Target, a bacterial DUF4268 domain-containing protein: MKKEVIYYSGGSMGFPNSVELLENNKGKILEEGSELIVDLKEHKILHFWDRMNELQVWKWKKNYTNPVEMTDGYDWELKLRDRNGRAKYCTGYESYPNNYNEFIKELNNLFGSEIKDEKFEL

Starting minibinder: DIRIRTRRRTLFLKDPRGRRFLLHQYLFYIRIDENGEVRRFVAQLALLVDADTGELLDSTFRIEEEN

All structures and binding outcomes here are computed predictions, with no measured affinities behind them.

## Design 1: L27→K

L27→K, in the binder's second strand, gives higher predicted affinity than the starting sequence. Leucine rests against target E118 and F120. Lysine keeps the F120 contact and hydrogen-bonds to the target backbone at D117 and K119, while binder Y29 gains bonds to D117 and E118. A long side chain with a charged tip plausibly suits this acidic loop, which also presents an aromatic ring. This becomes the working design, the best so far, on which later designs are built and against which they are compared.

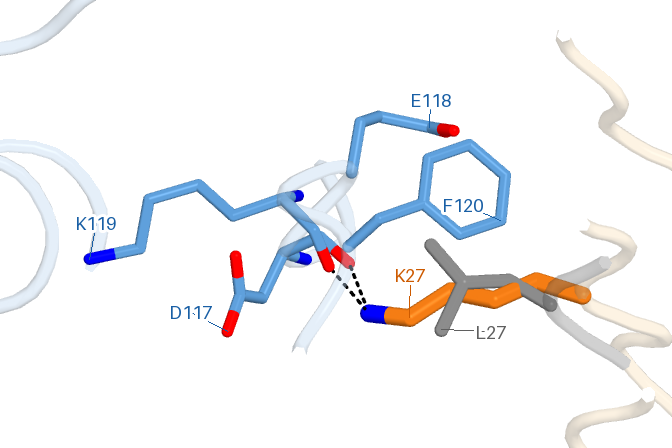
L27→K beside target D117, E118, K119 and F120, with the old side chain in gray, the new one in orange and target residues in blue. Only one of the repeated predictions is pictured each time, with dashes for its possible hydrogen bonds; the discussion ignores those that don't recur across predictions.

## Design 2: Y26→F + Y29→W

With Y26→F + Y29→W, predicted affinity is essentially unchanged. Either ring at binder position 26 only grazes target F120. W29 lies against target K116 and E118 as tyrosine does, but lacks its hydrogen bonds to D117 and E118, suggesting that these are dispensable. Neither mutation is kept.

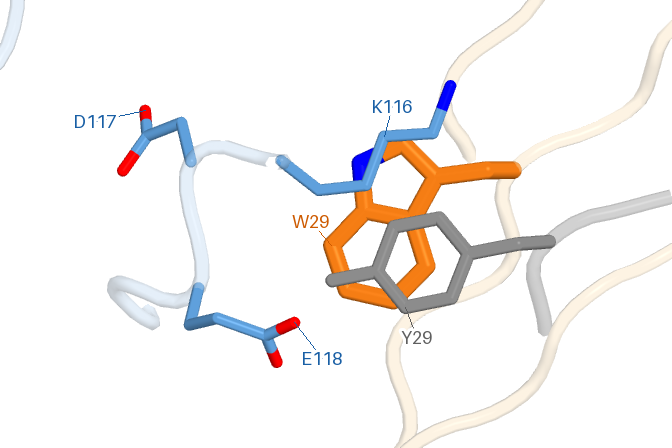
Y29→W with target K116, D117 and E118.

## Design 3: L11→V + K27→A

L11→V + K27→A lowers predicted affinity. In the first strand, the shorter valine only skims target V68 and M70, where leucine makes firm nonpolar contact. Alanine still meets target F120 but cannot supply lysine's hydrogen bonds, and binder Y29 loses its bonds too. Either shortening could be responsible, and both are discarded.

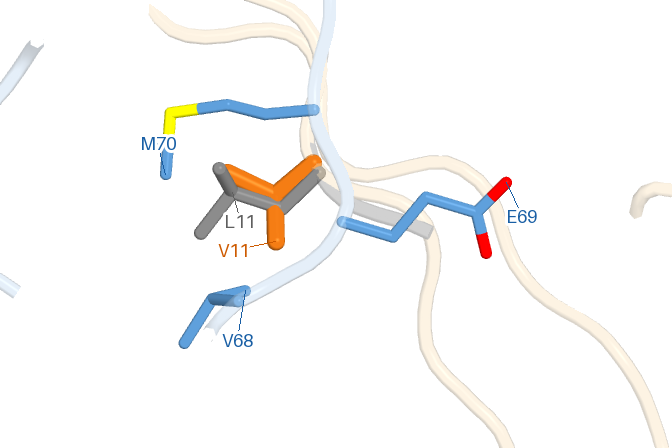
L11→V with target V68, E69 and M70.

## Design 4: T60→V

T60→V leaves predicted affinity about level. Threonine, in the fourth strand, has no lasting contact with the target, whereas the nonpolar valine settles against the target's last residue, L122. Binder Q25 and Q44 also engage L122. The added contacts bring no clear gain, and the working design retains T60.

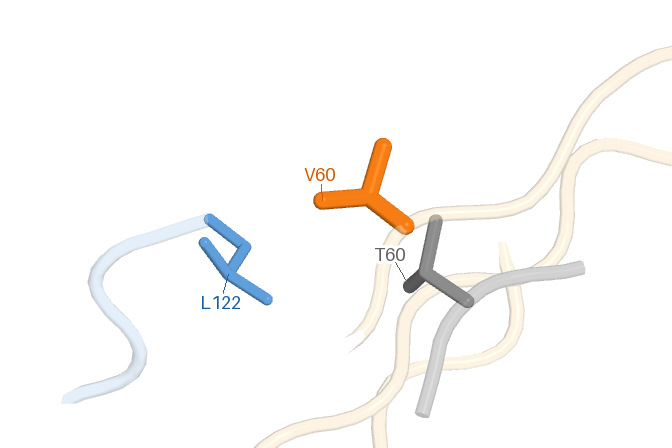
T60→V with target L122.

## Design 5: Y29→W

Predicted affinity holds steady with Y29→W alone. Tryptophan again preserves contact with target K116 and E118 without tyrosine's hydrogen bonds. Binder E66 loses its salt bridge to target K116, and binder Q44 gains a bond to the backbone of target E121. Either aromatic ring appears adequate here, and the working design stays as it is.

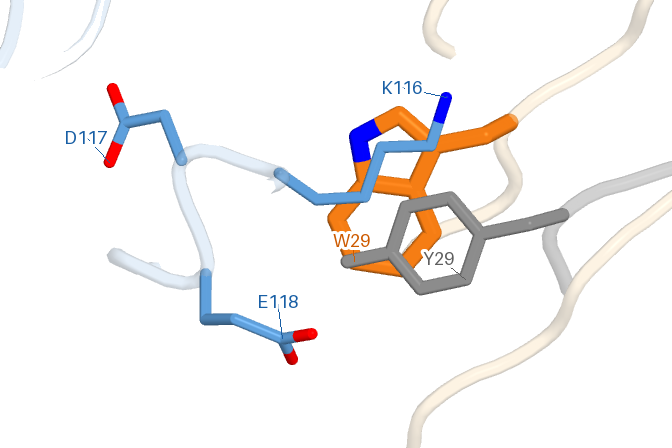
Y29→W alongside target K116, D117 and E118.

## Design 6: L13→Q + Y29→S

L13→Q + Y29→S gives much lower predicted affinity, and the binder cannot be placed reliably on the target. In the working design, L13 only brushes target V68, while Y29 covers K116 and E118. Loss of that ring is a plausible cause, although a polar residue at 13 could also disturb the binder. The pair is dropped.

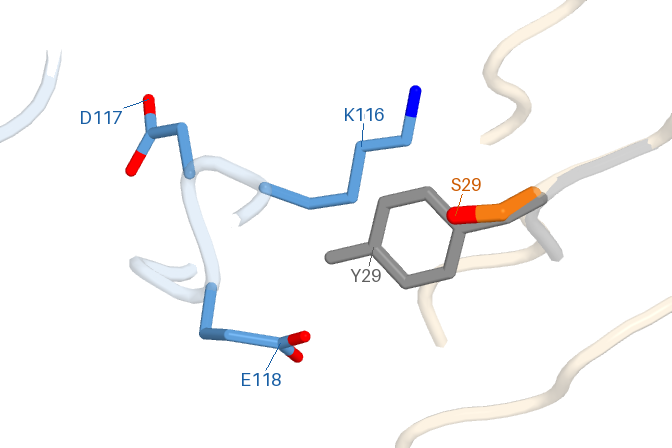
Y29→S with target K116, D117 and E118, the variant overlaid on the earlier design's pose.

## Design 7: R3→K + L11→W

For R3→K + L11→W, predicted affinity falls sharply and no dependable binding arrangement emerges. R3 has only marginal contact with target E32, and lysine conserves its charge. Tryptophan may be too bulky for leucine's place against target V68 and M70, but the two effects cannot be separated. Neither mutation is adopted.

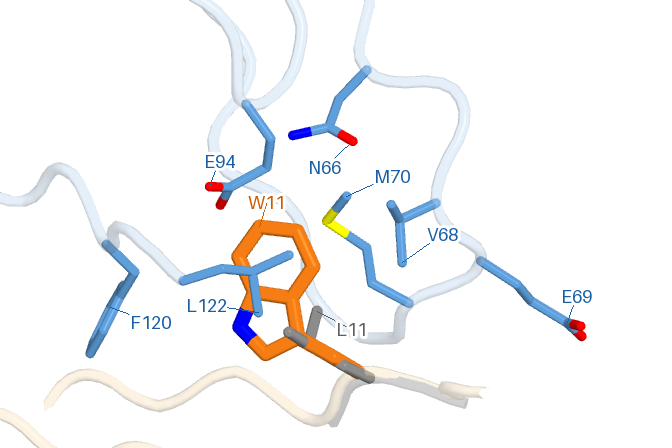
L11→W with target N66, V68, E69, M70, E94, F120 and L122.

## Design 8: Y26→F

Y26→F by itself makes no appreciable difference to predicted affinity. Both residues sit at the fringe of target F120, so the tyrosine hydroxyl appears to contribute little to the interface. Y26 remains.

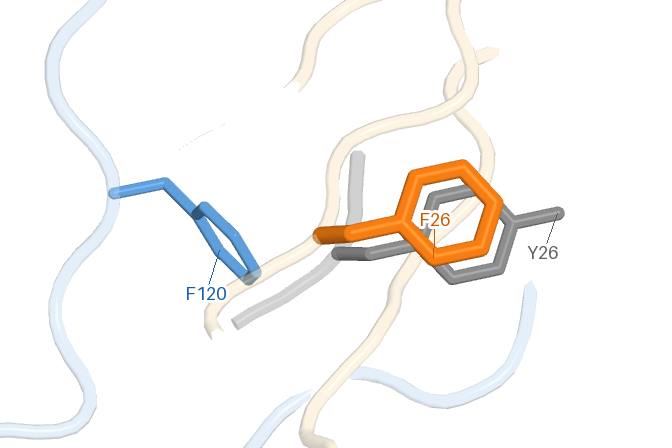
Y26→F with target F120.

## Design 9: R7→F

After R7→F, predicted affinity is about the same. This first-strand arginine forms salt bridges with target E94 and E118 and leans on F120. Phenylalanine instead lies against target Y74, K116 and E118, and binder K27 gains a salt bridge to target D117. These new contacts may offset the lost charge pairs. The working design keeps R7.

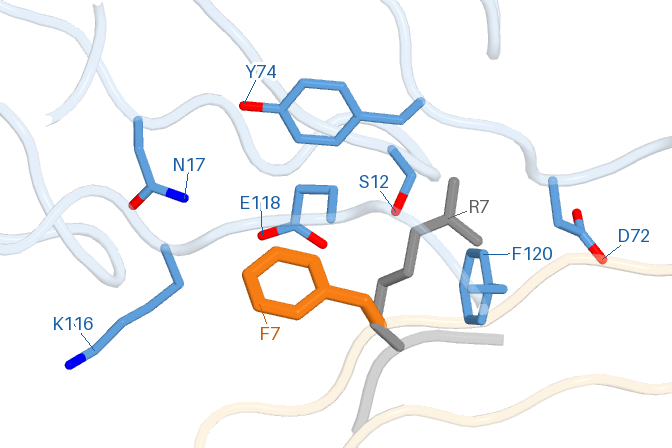
R7→F with target S12, N17, D72, Y74, K116, E118 and F120.

## Design 10: Y29→A

Y29→A lowers predicted affinity greatly, leaving the binder's placement uncertain. Alanine removes both the ring that covers target K116 and E118 and the hydrogen-bonding hydroxyl. Since tryptophan is tolerated without those bonds, the large side-chain surface is probably what matters, which also fits the serine result in design 6. The mutation is discarded.

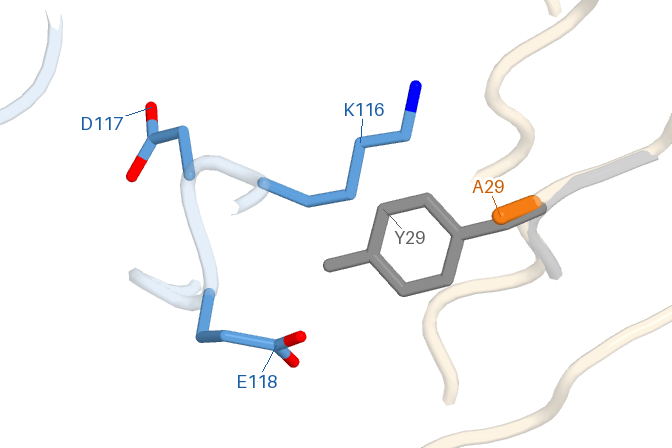
Y29→A with target K116, D117 and E118, the variant overlaid on the earlier design's pose.

## Design 11: R62→H

R62→H has little effect on predicted affinity. Arginine, in the fourth strand, forms a salt bridge with target E121, while the shorter, mostly neutral histidine makes no persistent target contact. That charge pair seems to add little, and the working design is unchanged.

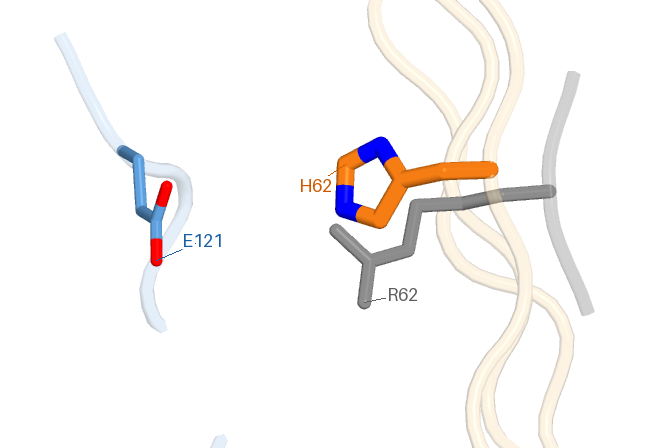
R62→H with target E121.

## Design 12: T10→M

Predicted affinity is comparable after T10→M. Both residues hydrogen-bond to target T71 from backbone to backbone, an interaction that does not require a particular side chain. This probably explains the tolerance, and T10 is retained.

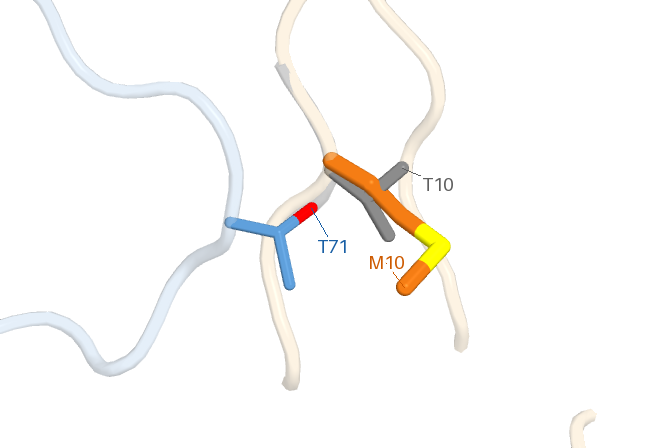
T10→M with target T71.

## Design 13: Y29→W + T60→V

Y29→W + T60→V raises predicted affinity, although neither mutation does so alone. W29 covers target K116 and E118, and V60 adds nonpolar contact with L122. Binder Q25 shifts its hydrogen bond from the backbone of target E121 to that of L122, and binder Q44 bonds to both the backbone and side chain of E121.

Most of these changes also appear in design 4 or 5, so the contacts only partly explain the gain. Small benefits may add up along the target's C-terminal stretch. Both mutations join K27 in the new working design.

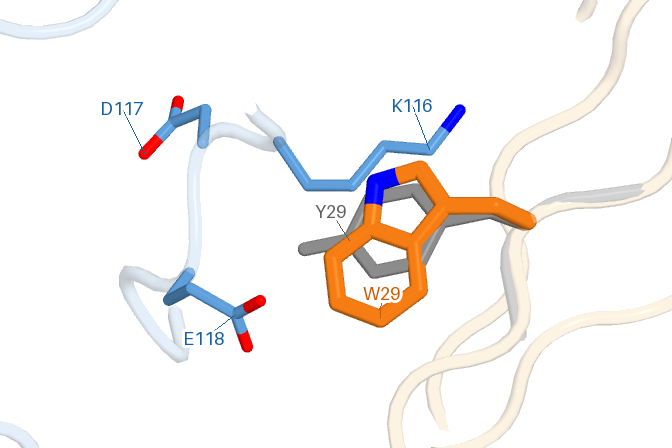
Y29→W with target K116, D117 and E118, the old binder overlaid on the new pose.

## Design 14: Q25→W

With Q25→W, predicted affinity is far lower. Glutamine, in the second strand, touches target F120 and hydrogen-bonds to the backbone of L122. Tryptophan spreads over F120, E121 and L122 but loses that bond. Binder R7 also loses its bonds to target D72 and E94, and both R7 and R9 acquire new partners, suggesting that the bulky ring displaces the interface. Q25 stays.

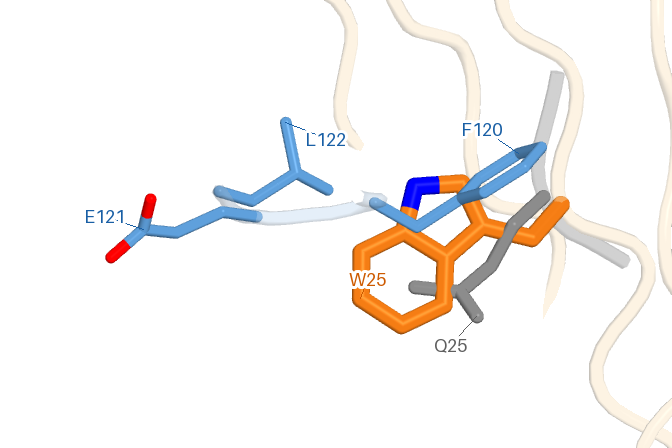
Q25→W with target F120, E121 and L122.

## Design 15: K27→N + V60→M

K27→N + V60→M causes a large drop in predicted affinity. Asparagine keeps the contact with target F120 and the bond to the K119 backbone, but loses the D117 bond and the positive charge. Methionine still meets target L122, while binder Q44 loses its bonds to E121. The shorter, neutral residue at 27 is a plausible cause, though an effect of methionine cannot be excluded. Both are set aside.

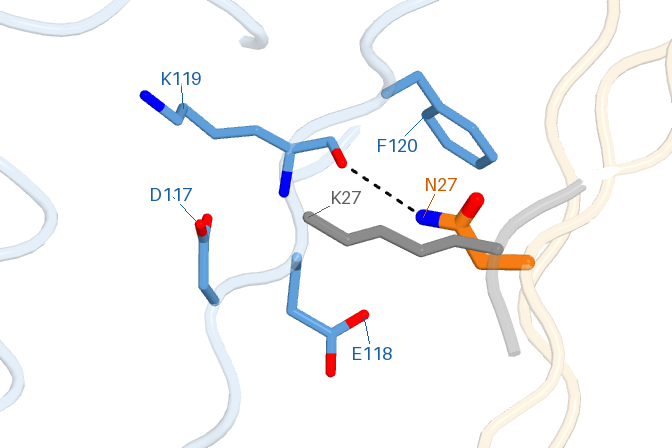
K27→N with target D117, E118, K119 and F120.

## Design 16: R5→Y + R7→V

Predicted affinity is lower with R5→Y + R7→V. Tyrosine maintains contact with target K116 but replaces a salt bridge to E118 with a hydrogen bond. Valine retains only the F120 contact, giving up arginine's salt bridges to target E94 and E118 and its bonds to the D72 and E118 backbone. It may be too small to compensate as phenylalanine seems to in design 9, though the loss at position 5 could also matter. Both arginines remain.

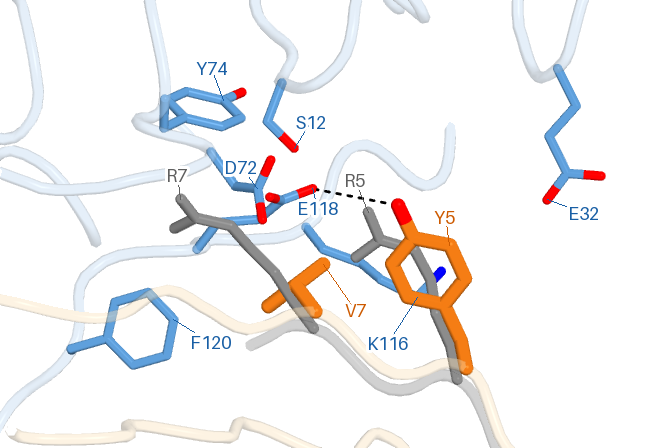
R5→Y and R7→V with target S12, E32, D72, Y74, K116, E118 and F120.

## Design 17: R62→K

R62→K scarcely moves predicted affinity. Lysine preserves arginine's contact with target L122 but not its salt bridge to E121. As with histidine in design 11, the bridge appears expendable. The working design keeps R62.

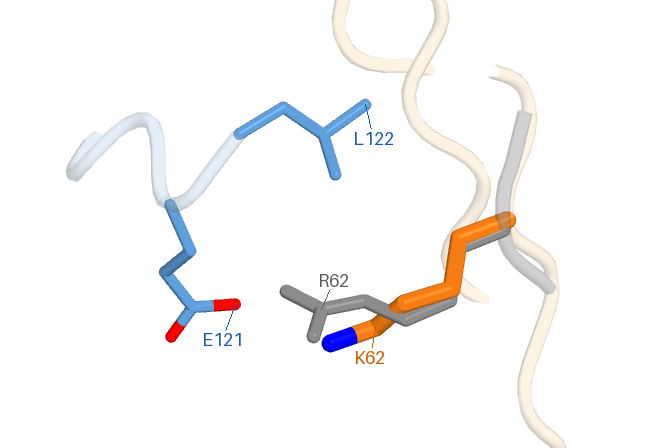
R62→K with target E121 and L122.

## Design 18: K27→Q

K27→Q on its own gives markedly lower predicted affinity. Glutamine still rests on target F120 but bonds to neither the D117 nor the K119 backbone, and binder Q44 again loses its bonds to E121. Polarity alone thus seems insufficient. Lysine's reach and charge probably anchor this loop, consistent with the results for leucine, alanine and asparagine. K27 is retained.

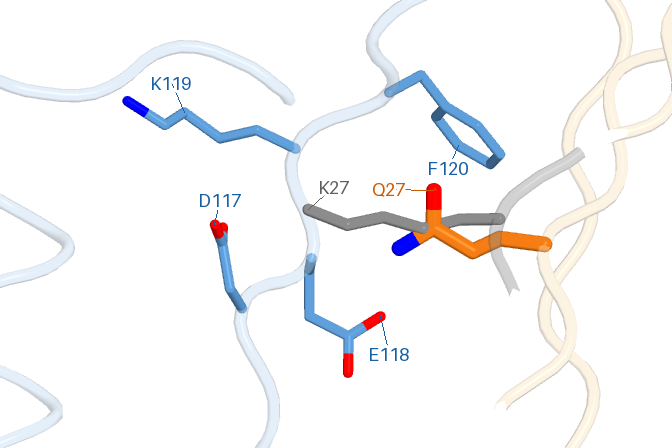
K27→Q with target D117, E118, K119 and F120.

## Final design and target preferences

The best overall is design 13, which carries L27→K + Y29→W + T60→V. Its predicted affinity is much higher than that of the starting sequence, and its interface is modelled with confidence.

Final sequence: DIRIRTRRRTLFLKDPRGRRFLLHQYKFWIRIDENGEVRRFVAQLALLVDADTGELLDSVFRIEEEN

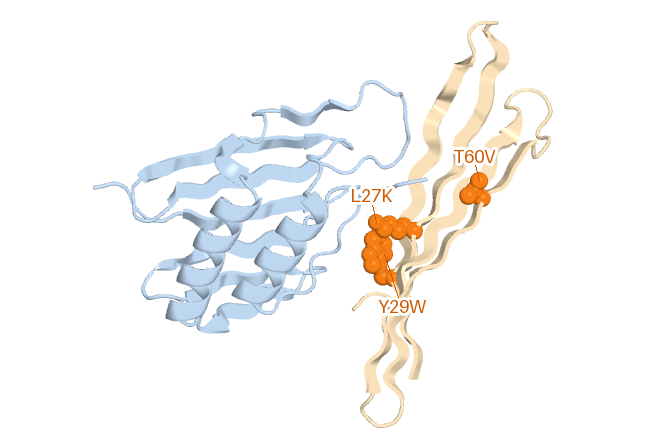
The final complex, with the target in pale blue, the binder in pale orange and the side chains that differ from the start as orange spheres.

The predictions favor a binder that grips the target's C-terminal stretch, K116 to L122, through its second strand. Position 27 is best served by lysine, which reaches the target backbone at D117 and K119 while lying against F120. Position 29 needs a large aromatic side chain over target K116 and E118. At 25, glutamine's hydrogen bond is favored over tryptophan's bulk. Valine at 60 supplies nonpolar contact with target L122, with a predicted benefit only alongside W29, and binder Q44 bonds to the neighboring target E121.

On the first strand, the favored design sets arginines at 5, 7 and 9 against target E94 and E118, although phenylalanine is tolerated at 7. Binder positions 10 and 12 pair with the target backbone at T71 and E69, and leucine at 11 fits against target V68 and M70. Positions 10, 26 and 62 accept the substitutions tried.

The predictions argue most directly against a neutral replacement for K27, a small residue at 29 and tryptophan at 25. They also suggest caution over resizing L11 or removing the arginines at 5 and 7 together, though that evidence comes only from paired mutations.